# Mutating a nanobody against the sulfur carrier protein ThiS

A phenylalanine on a loop of the bacterial sulfur carrier protein ThiS marks the site examined here. Around it lie hydrophobic strand residues, a glutamate, several arginines and the C-terminal tail. The binder is a 126-residue nanobody, numbered sequentially along its chain, as is the target. All structures and binding effects below are computed, and none is measured.

Target sequence: MIELTVNGTPKPLPAPCVLRKALDELGFQGRHFAVAINGRFVPRHQYEAFHIEGGEALEVLSPMQGG

Starting nanobody: QVQLQESGGGLVAAGGSLRLSCAASGNTSGIFYMGWYRQAPGKERELVASIVSPHITKYADSVKGRFTISRDNAKNTVYLAMASLKPEDTAVYYCAAKKFTEDFEFDDSPNAMDYWGQGTQVTVSS

Predicted complex (target, then binder):
């Protein structure tokens, strides 16, 4: 069991995993968001290679609401 | 089709304060982040501040501690609070926005921005 913050809120994960899997576990599906970890953006093509170990600050960022 | 409209510029004495606003309208659903840029006479346009989220902001070294960028998502508006103004802050200030793409990589250089406002003049008298 590890913990990270997601948009400022503590969240558990069962174990260390790659970012793509962490996002799936946390319920972030599809492609309409960008991710920053500890203040640095992670390009989507790196989601399968970036390892989450615990303690990271994860920001899942969506485009501005229209209108 | 996104329109950006700046307001709040003007003439101010050194040491004074101003607050710039930039309202986004039109098809704003694709905007990912916004920023303030400035261009002084004879100089290149430069980043002043950008904001992606309350936790992800960036400032030019020359304005750190004096300027604060903020964003009101409910109003599609970004603000630049400018304090302790100096004559060297005199410039046309531009609001800019970057649209979201699925292959996003962060780039706040002026050439990477998708939409620009018309600019608002800030003049700081000595």
């Amino acid at each position: 069991m590890i913990e990270l913050t997601v948009n400022g809120t503590p969240k558990p994960l069962p174990a260390p995993c790659v970012l793509r899997k962490a996002l799936d576990e946390l319920g972030f599906q599809g492609r309409h968001f960008a991710v920053a970890i500890n203040g640095r953006f992670v390009p989507r093509h790196q989601y399968e290679a970036f390892h989450i170990e615990g303690g990271e600050a994860l920001e899942v960022l969506s485009p501005m609401q229209g209108g | 089709q996104v329109q950006l409209q700046e307001s709040g510029g003007g003439l101010v004495a050194a040491g004074g304060s101003l607050r710039l606003s930039c309202a986004a309208s039109g098809n704003t659903s694709g905007i990912f982040y916004m920023g303030w840029y400035r261009q002084a006479p004879g100089k290149e346009r430069e980043l002043v501040a950008s904001i992606v989220s309350p936790h992800i902001t960036k400032y030019a070294d020359s304005v750190k501690g004096r300027f604060t960028i903020s964003r009101d998502n409910a109003k599609n508006t970004v603000y630049l609070a400018m304090a302790s103004l100096k004559p060297e802050d005199t410039a046309v200030y531009y609001c800019a926005a970057k649209k979201f793409t699925e292959d996003f990589e962060f780039d706040d250089s002026p050439n990477a921005m998708d939409y620009w406002g018309q600019g608002t003049q800030v003049t700081v008298s000595s």

Initially, the nanobody's CDR1 lies against target L61 to M64, its CDR2 meets target E59, and its CDR3 reaches target R31 to A34, P43 and R44. All three loops touch the phenylalanine, target F41. Each trial mutates the incumbent, the best design so far, and is compared with it. Mutations always refer to the binder.

## Trial 1: F32->L + H55->R + I56->M + F106->N

With these mutations in place, the binder is predicted to outperform the starting design. In CDR2, R55 adds a salt bridge to target E59, which histidine only packed against, and M56 extends to target A36 and G39. In CDR3, N106 trades aromatic packing on target F41 for hydrogen bonds to the backbone of G39 and F41. L32 in CDR1 covers less surface than phenylalanine but keeps target F41 and P63. The new polar contacts plausibly drive the gain, although no mutation is isolated. This variant becomes the incumbent.

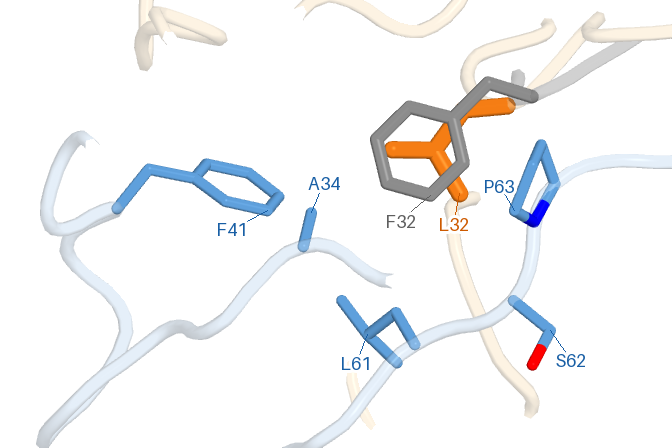
F32->L beside target A34, F41 and L61 to P63, with the old side chain gray, the new one orange and target residues blue. The close-ups each come from a single predicted structure, whose polar contacts are dashed; some don't hold up in repeat predictions, and the text doesn't count them.

## Trial 2: S29->N + R55->K

Relative to the incumbent, this pair weakens the predicted association. The variant has no reliable pose, so its contacts are unknown. S29 in CDR1 only grazes the target's tail, whereas R55 pairs with target E59. Lysine keeps the charge but may lack the reach and hydrogen-bonding geometry of arginine. The pair is discarded.

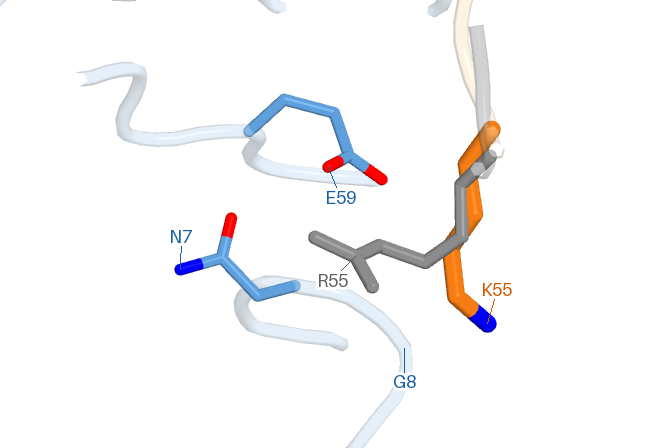
R55->K with target N7, G8 and E59.

## Trial 3: S29->Y + F100->D + E102->Q + E105->Y

The thing to know about this set is that it weakens the modelled interaction. No dependable pose emerges. Aspartate puts a charge where binder F100 rests on target F33, A34 and P63, and glutamine removes the charge that binder E102 offers to target R31 and R44. Either could be costly, while the tyrosines replace residues with marginal contacts. The incumbent stays.

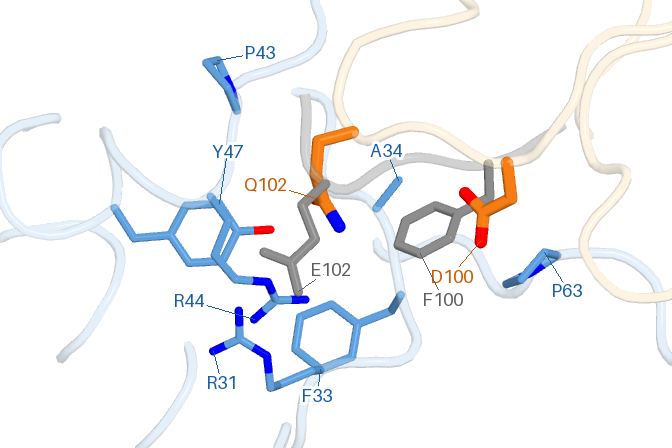
E102->Q and F100->D, laid onto the earlier design's pose, near target R31, F33, A34, R44 and P63.

## Trial 4: E102->D + N106->D

The binder acquires two aspartates in CDR3, with essentially no net effect on predicted binding. D102, although shorter than glutamate, keeps the salt bridges to target R31 and R44. D106 packs on target F41 but loses the backbone hydrogen bonds of asparagine. The effects may be small or may cancel, and neither mutation is adopted here.

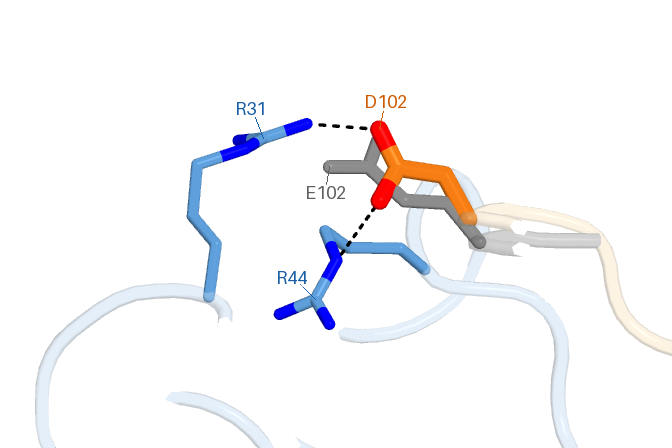
E102->D with target R31 and R44.

## Trial 5: S29->L + F104->M

With this pair in place, the binder is expected to roughly match the incumbent. L29 packs on target Q65 and G66, which serine only brushed, and M104 takes over the contact with target F41, suggesting that an aromatic ring is unnecessary there. Binder L32 also gains target L61, and binder S53 hydrogen-bonds to target E59. These additions bring no clear benefit, and the incumbent is unchanged.

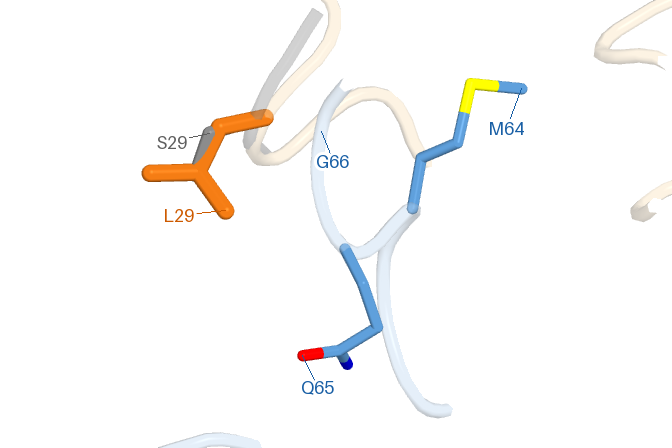
S29->L with target M64, Q65 and G66.

## Trial 6: L32->I + R55->H + M56->I + F106 site N106->Y

Compared with the incumbent, these mutations weaken the computed association. The pose is uncertain, but the set largely undoes trial 1. Binder positions 55 and 56 revert, a bulky ring replaces the amide that bonded to the target backbone, and position 32 becomes beta-branched beside target F41 and P63. The loss cannot be assigned to one position, and the set is dropped.

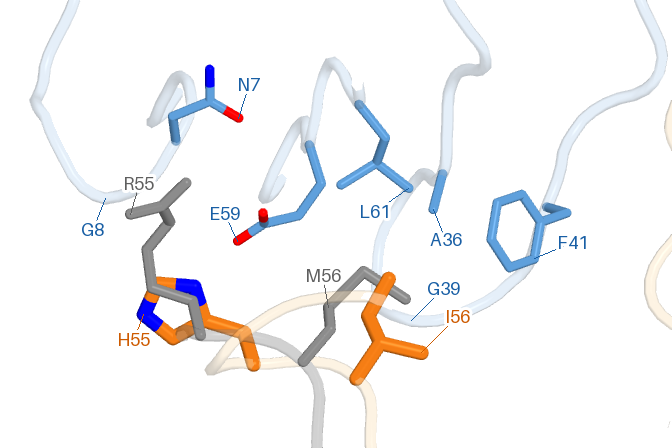
M56->I and R55->H near target N7, A36, G39, F41 and E59.

## Trial 7: T28->I + R55->H

The main point about this pair is that it weakens the predicted interaction. In CDR1, I28 exchanges a hydrogen bond to the backbone of target G67 for packing on M64. H55 packs on target N7, G8 and E59 but forms no salt bridge. A mostly neutral histidine complements glutamate less well than arginine does, which is a likely cause of the decline. The incumbent stands.

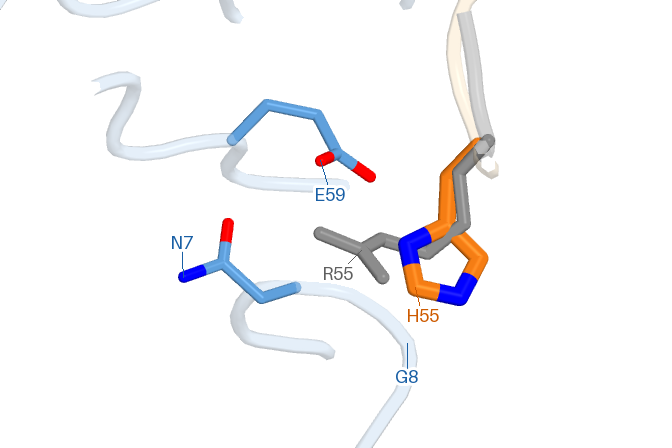
R55->H with target N7, G8 and E59.

## Trial 8: S53->I + E102->Q

The binder is changed in CDR2 and CDR3, and a large impairment of predicted binding follows. No trustworthy pose is available. As in trial 3, glutamine cannot form the salt bridges to target R31 and R44. Isoleucine may also crowd target E59 and L61, which the small S53 only skims. Neither mutation is kept.

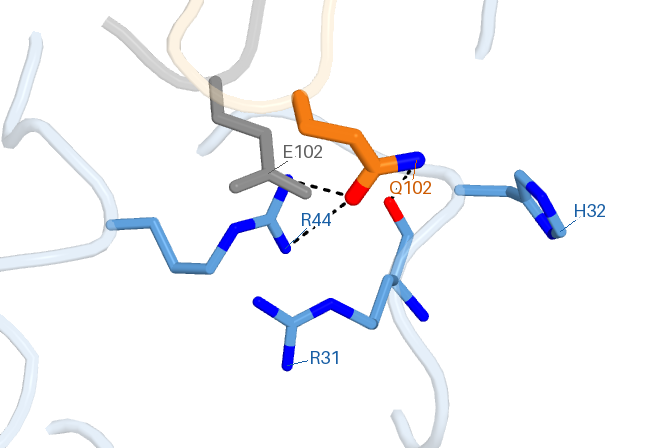
E102->Q with target R31, H32 and R44.

## Trial 9: S29->D + R55->Q

With this pair in place, the binder is predicted to underperform the incumbent. Its placement is unresolved. Glutamine removes the positive charge facing target E59, and aspartate adds a negative one near the target's C-terminus. Either may be unfavorable, although the result fits the earlier replacements of binder R55. The pair is set aside.

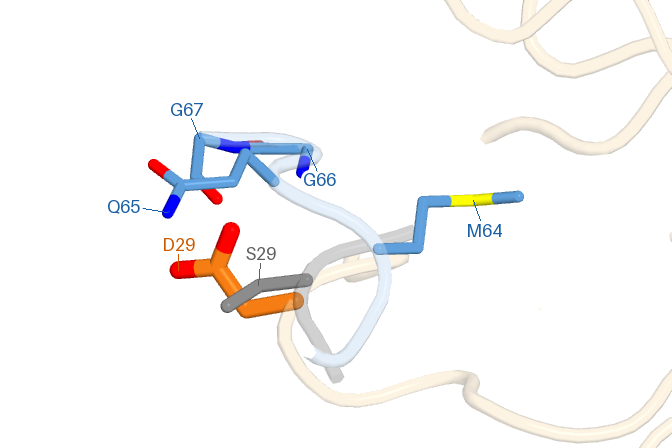
S29->D with target M64 to G67.

## Trial 10: T28->I + E102->D

Relative to the incumbent, this pair strengthens the modelled association. I28 again gives up the hydrogen bond to target G67 and packs on M64, a suitably nonpolar partner. D102 preserves the contacts with target R31 and R44. Binder S29 gains a hydrogen bond to the backbone of target G66 and binder L32 reaches target L61, while binder D103 stops packing on target P43. The result suggests that R55->H was the liability in trial 7. Both mutations enter the incumbent.

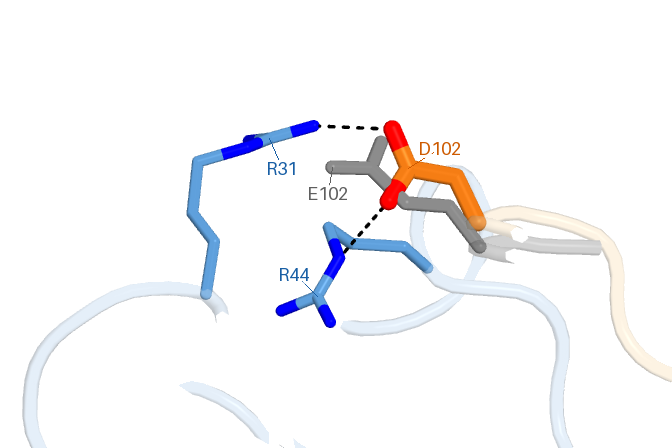
E102->D beside target R31 and R44.

## Trial 11: L32->P + F100->I + F104->L + N106->S

The thing to know about this set is that it greatly weakens the computed interaction. I100 and L104 keep the partners of the phenylalanines they replace. P32, however, loses target P63, and S106 loses the hydrogen bond to target G39. Binder residues 28 to 30 also let go of target M64 and G66, possibly because proline distorts CDR1. The incumbent is retained.

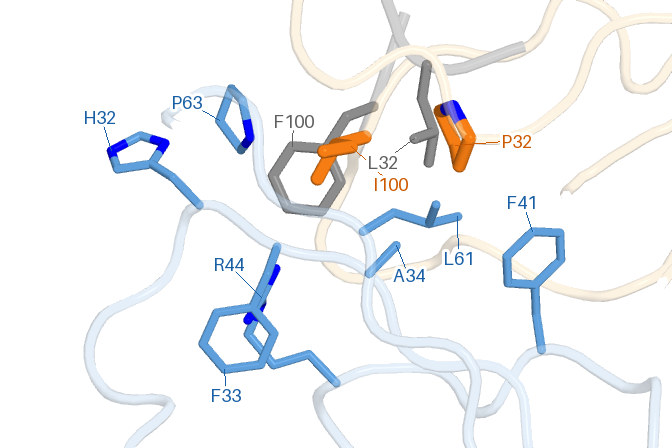
F100->I and L32->P near target F33, A34, F41, L61 and P63.

## Trial 12: V52->W + R55->I + D102->E + D103->V

The binder takes on four changes, and predicted binding is sharply impaired. The model cannot place it with confidence. Tryptophan may be too large where binder V52 fits against target F41 and L61. I55 cannot form the salt bridge to target E59, nor V103 the side-chain hydrogen bond to target H45. E102 restores a previously tolerated residue and is the least likely cause. The set is rejected.

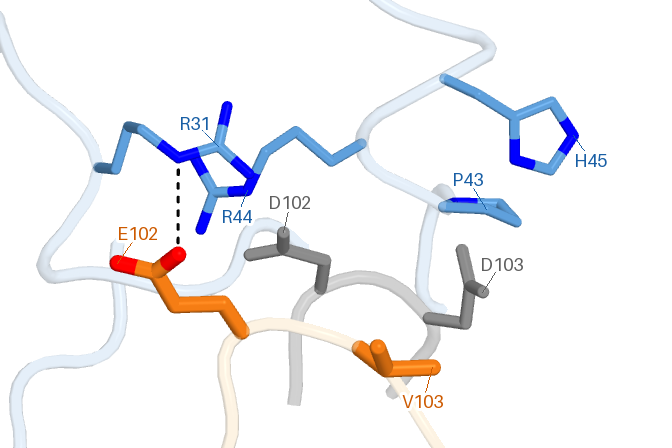
D102->E and D103->V with target R31, P43, R44 and H45.

## Trial 13: S29->L + I31->V + L32->M + D103->G

With these mutations in place, the binder is expected to fall far below the incumbent. V31 keeps its hold on target M64, and L29 trades a hydrogen bond for packing on the tail. M32 loses target F41, and G103 loses target H45. Binder D102 also loses its backbone hydrogen bond and packing with target R44, and binder N106 its bond to target G39, so glycine may loosen CDR3. None of the mutations is carried forward.

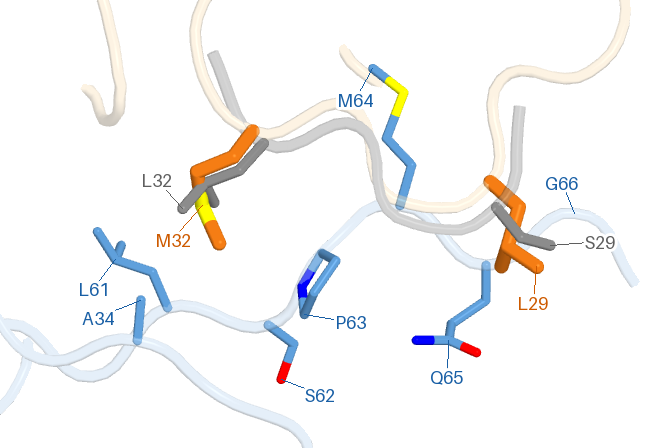
L32->M and S29->L near target A34 and L61 to G66.

## Trial 14: S29->H + F104->M

Against the incumbent, this pair strengthens the predicted association. H29 keeps the hydrogen bond to the backbone of target G66 and adds packing on Q65, while M104 stays on target F41. Binder S53 bonds to target E59, and binder F100 reaches target H32. Histidine may help by combining polar and packing contacts, but trial 5, which paired M104 with leucine, used a different incumbent and does not isolate it. This variant becomes the incumbent.

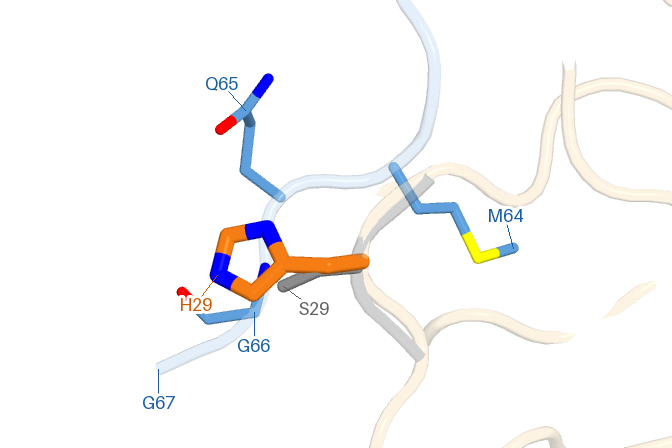
S29->H with target M64 to G67.

## Trial 15: G30->R + I31->L + M34->K + V52->I

The main point about this set is that it weakens the modelled interaction. Binder G30 and I31 form backbone hydrogen bonds with target M64, which R30 and L31 both lose, perhaps because the pairing depends on a loop shape that glycine allows. K34 makes no lasting contact, and I52 keeps target F41 but loses L61. Binder I28 also leaves target M64. The incumbent holds.

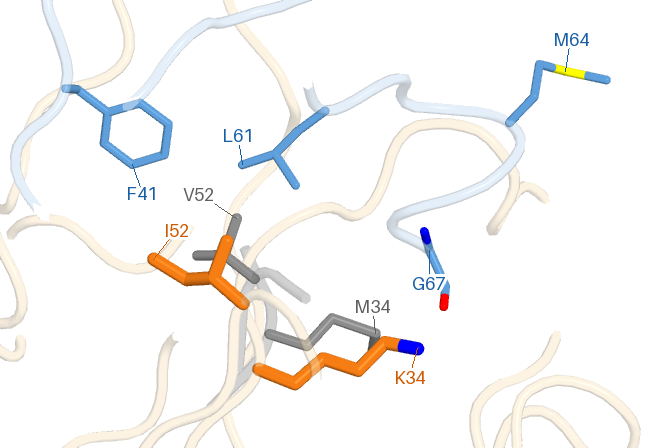
V52->I and M34->K with target F41, L61, M64 and G67.

## Trial 16: Y33->I + M34->Q + F100->L + E105->T

The binder is changed in CDR1 and CDR3, and enhanced binding is predicted. I33 packs on target F41, whereas tyrosine had no stable contact. L100 keeps target H32, F33 and P63 and adds A34. Q34 and T105 remain peripheral, and binder S53 loses its bond to target E59. Better aliphatic packing is a reasonable explanation, though no single mutation can be credited. All four join the incumbent.

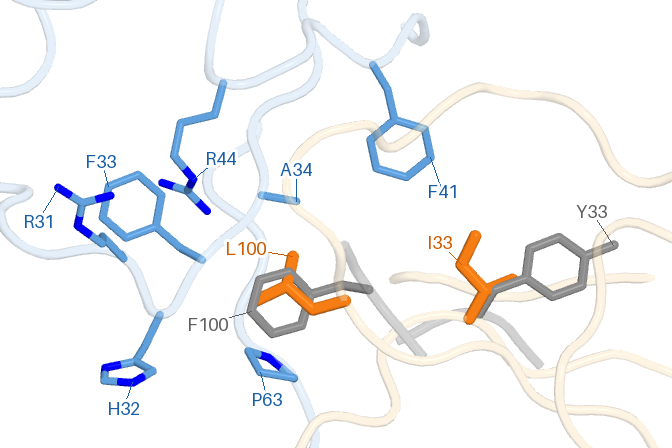
F100->L and Y33->I near target H32, F33, A34, F41 and P63.

## Trial 17: G30->A + I31->T + D102->T + N106->D

With this set in place, the binder is predicted to underperform the incumbent by a wide margin. The pose shifts. A30 and T31 lose the backbone pairing with target M64, and T31 bonds to target S62 and P63 instead. T102 abandons target R44 for H32, F33 and P63, and binder L32 loses target F41 and L61. A new salt bridge from D106 to target R40 apparently cannot compensate. The set is discarded.

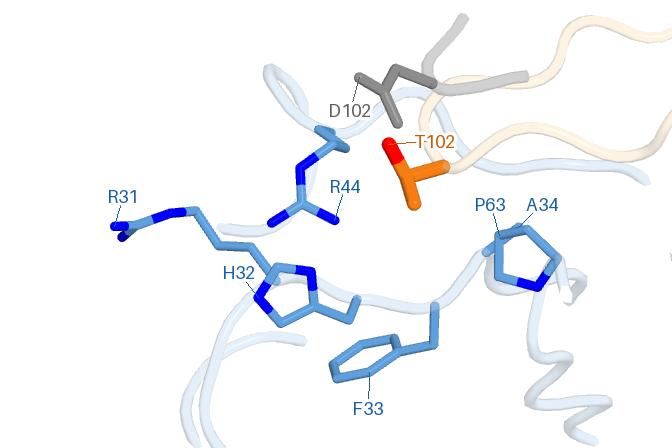
D102->T, with the old binder laid onto the new pose, near target H32, F33, R44 and P63.

## Final design

The best design is the variant from trial 16, which accumulates the mutations of trials 1, 10, 14 and 16. It is predicted to bind far better than the starting nanobody, with a confidently modelled interface.

Final sequence: QVQLQESGGGLVAAGGSLRLSCAASGNIHGILIQGWYRQAPGKERELVASIVSPRMTKYADSVKGRFTISRDNAKNTVYLAMASLKPEDTAVYYCAAKKLTDDMTNDDSPNAMDYWGQGTQVTVSS

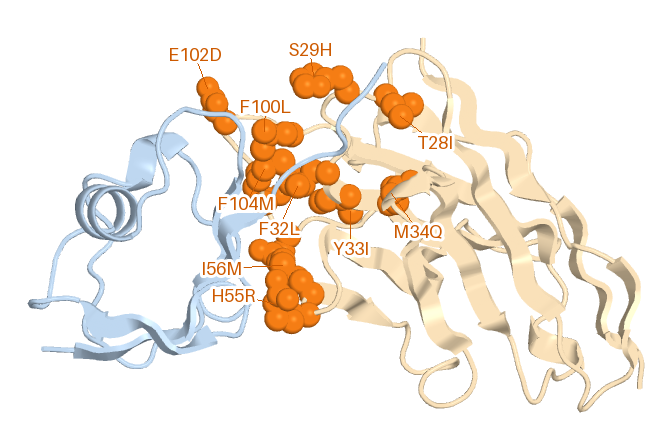
The final complex, with the target pale blue, the binder pale orange and side chains that differ from the start as orange spheres.

## What the predictions favor

The predictions favor flexible or compact nonpolar side chains around target F41, supplied by binder L32, I33, V52, M56 and M104, with L100 covering target H32 to A34 and P63. Along the target's tail, they favor binder G30 and I31 pairing with the backbone of M64, and I28 packing on its side chain.

Polar contacts flank this core. The preferred binder residues are arginine at 55 for target E59, an acid at 102 for target R44, aspartate at 103 for target H45, and asparagine at 106 for the backbone of target G39 and F41.

Every variant that replaces binder R55, G30 or D103, or neutralizes position 102, is predicted to bind less well. The results also argue against proline at binder position 32, a charge at 100 and added bulk at 52 or 53. Because mutations are always tested in groups, these preferences remain inferences.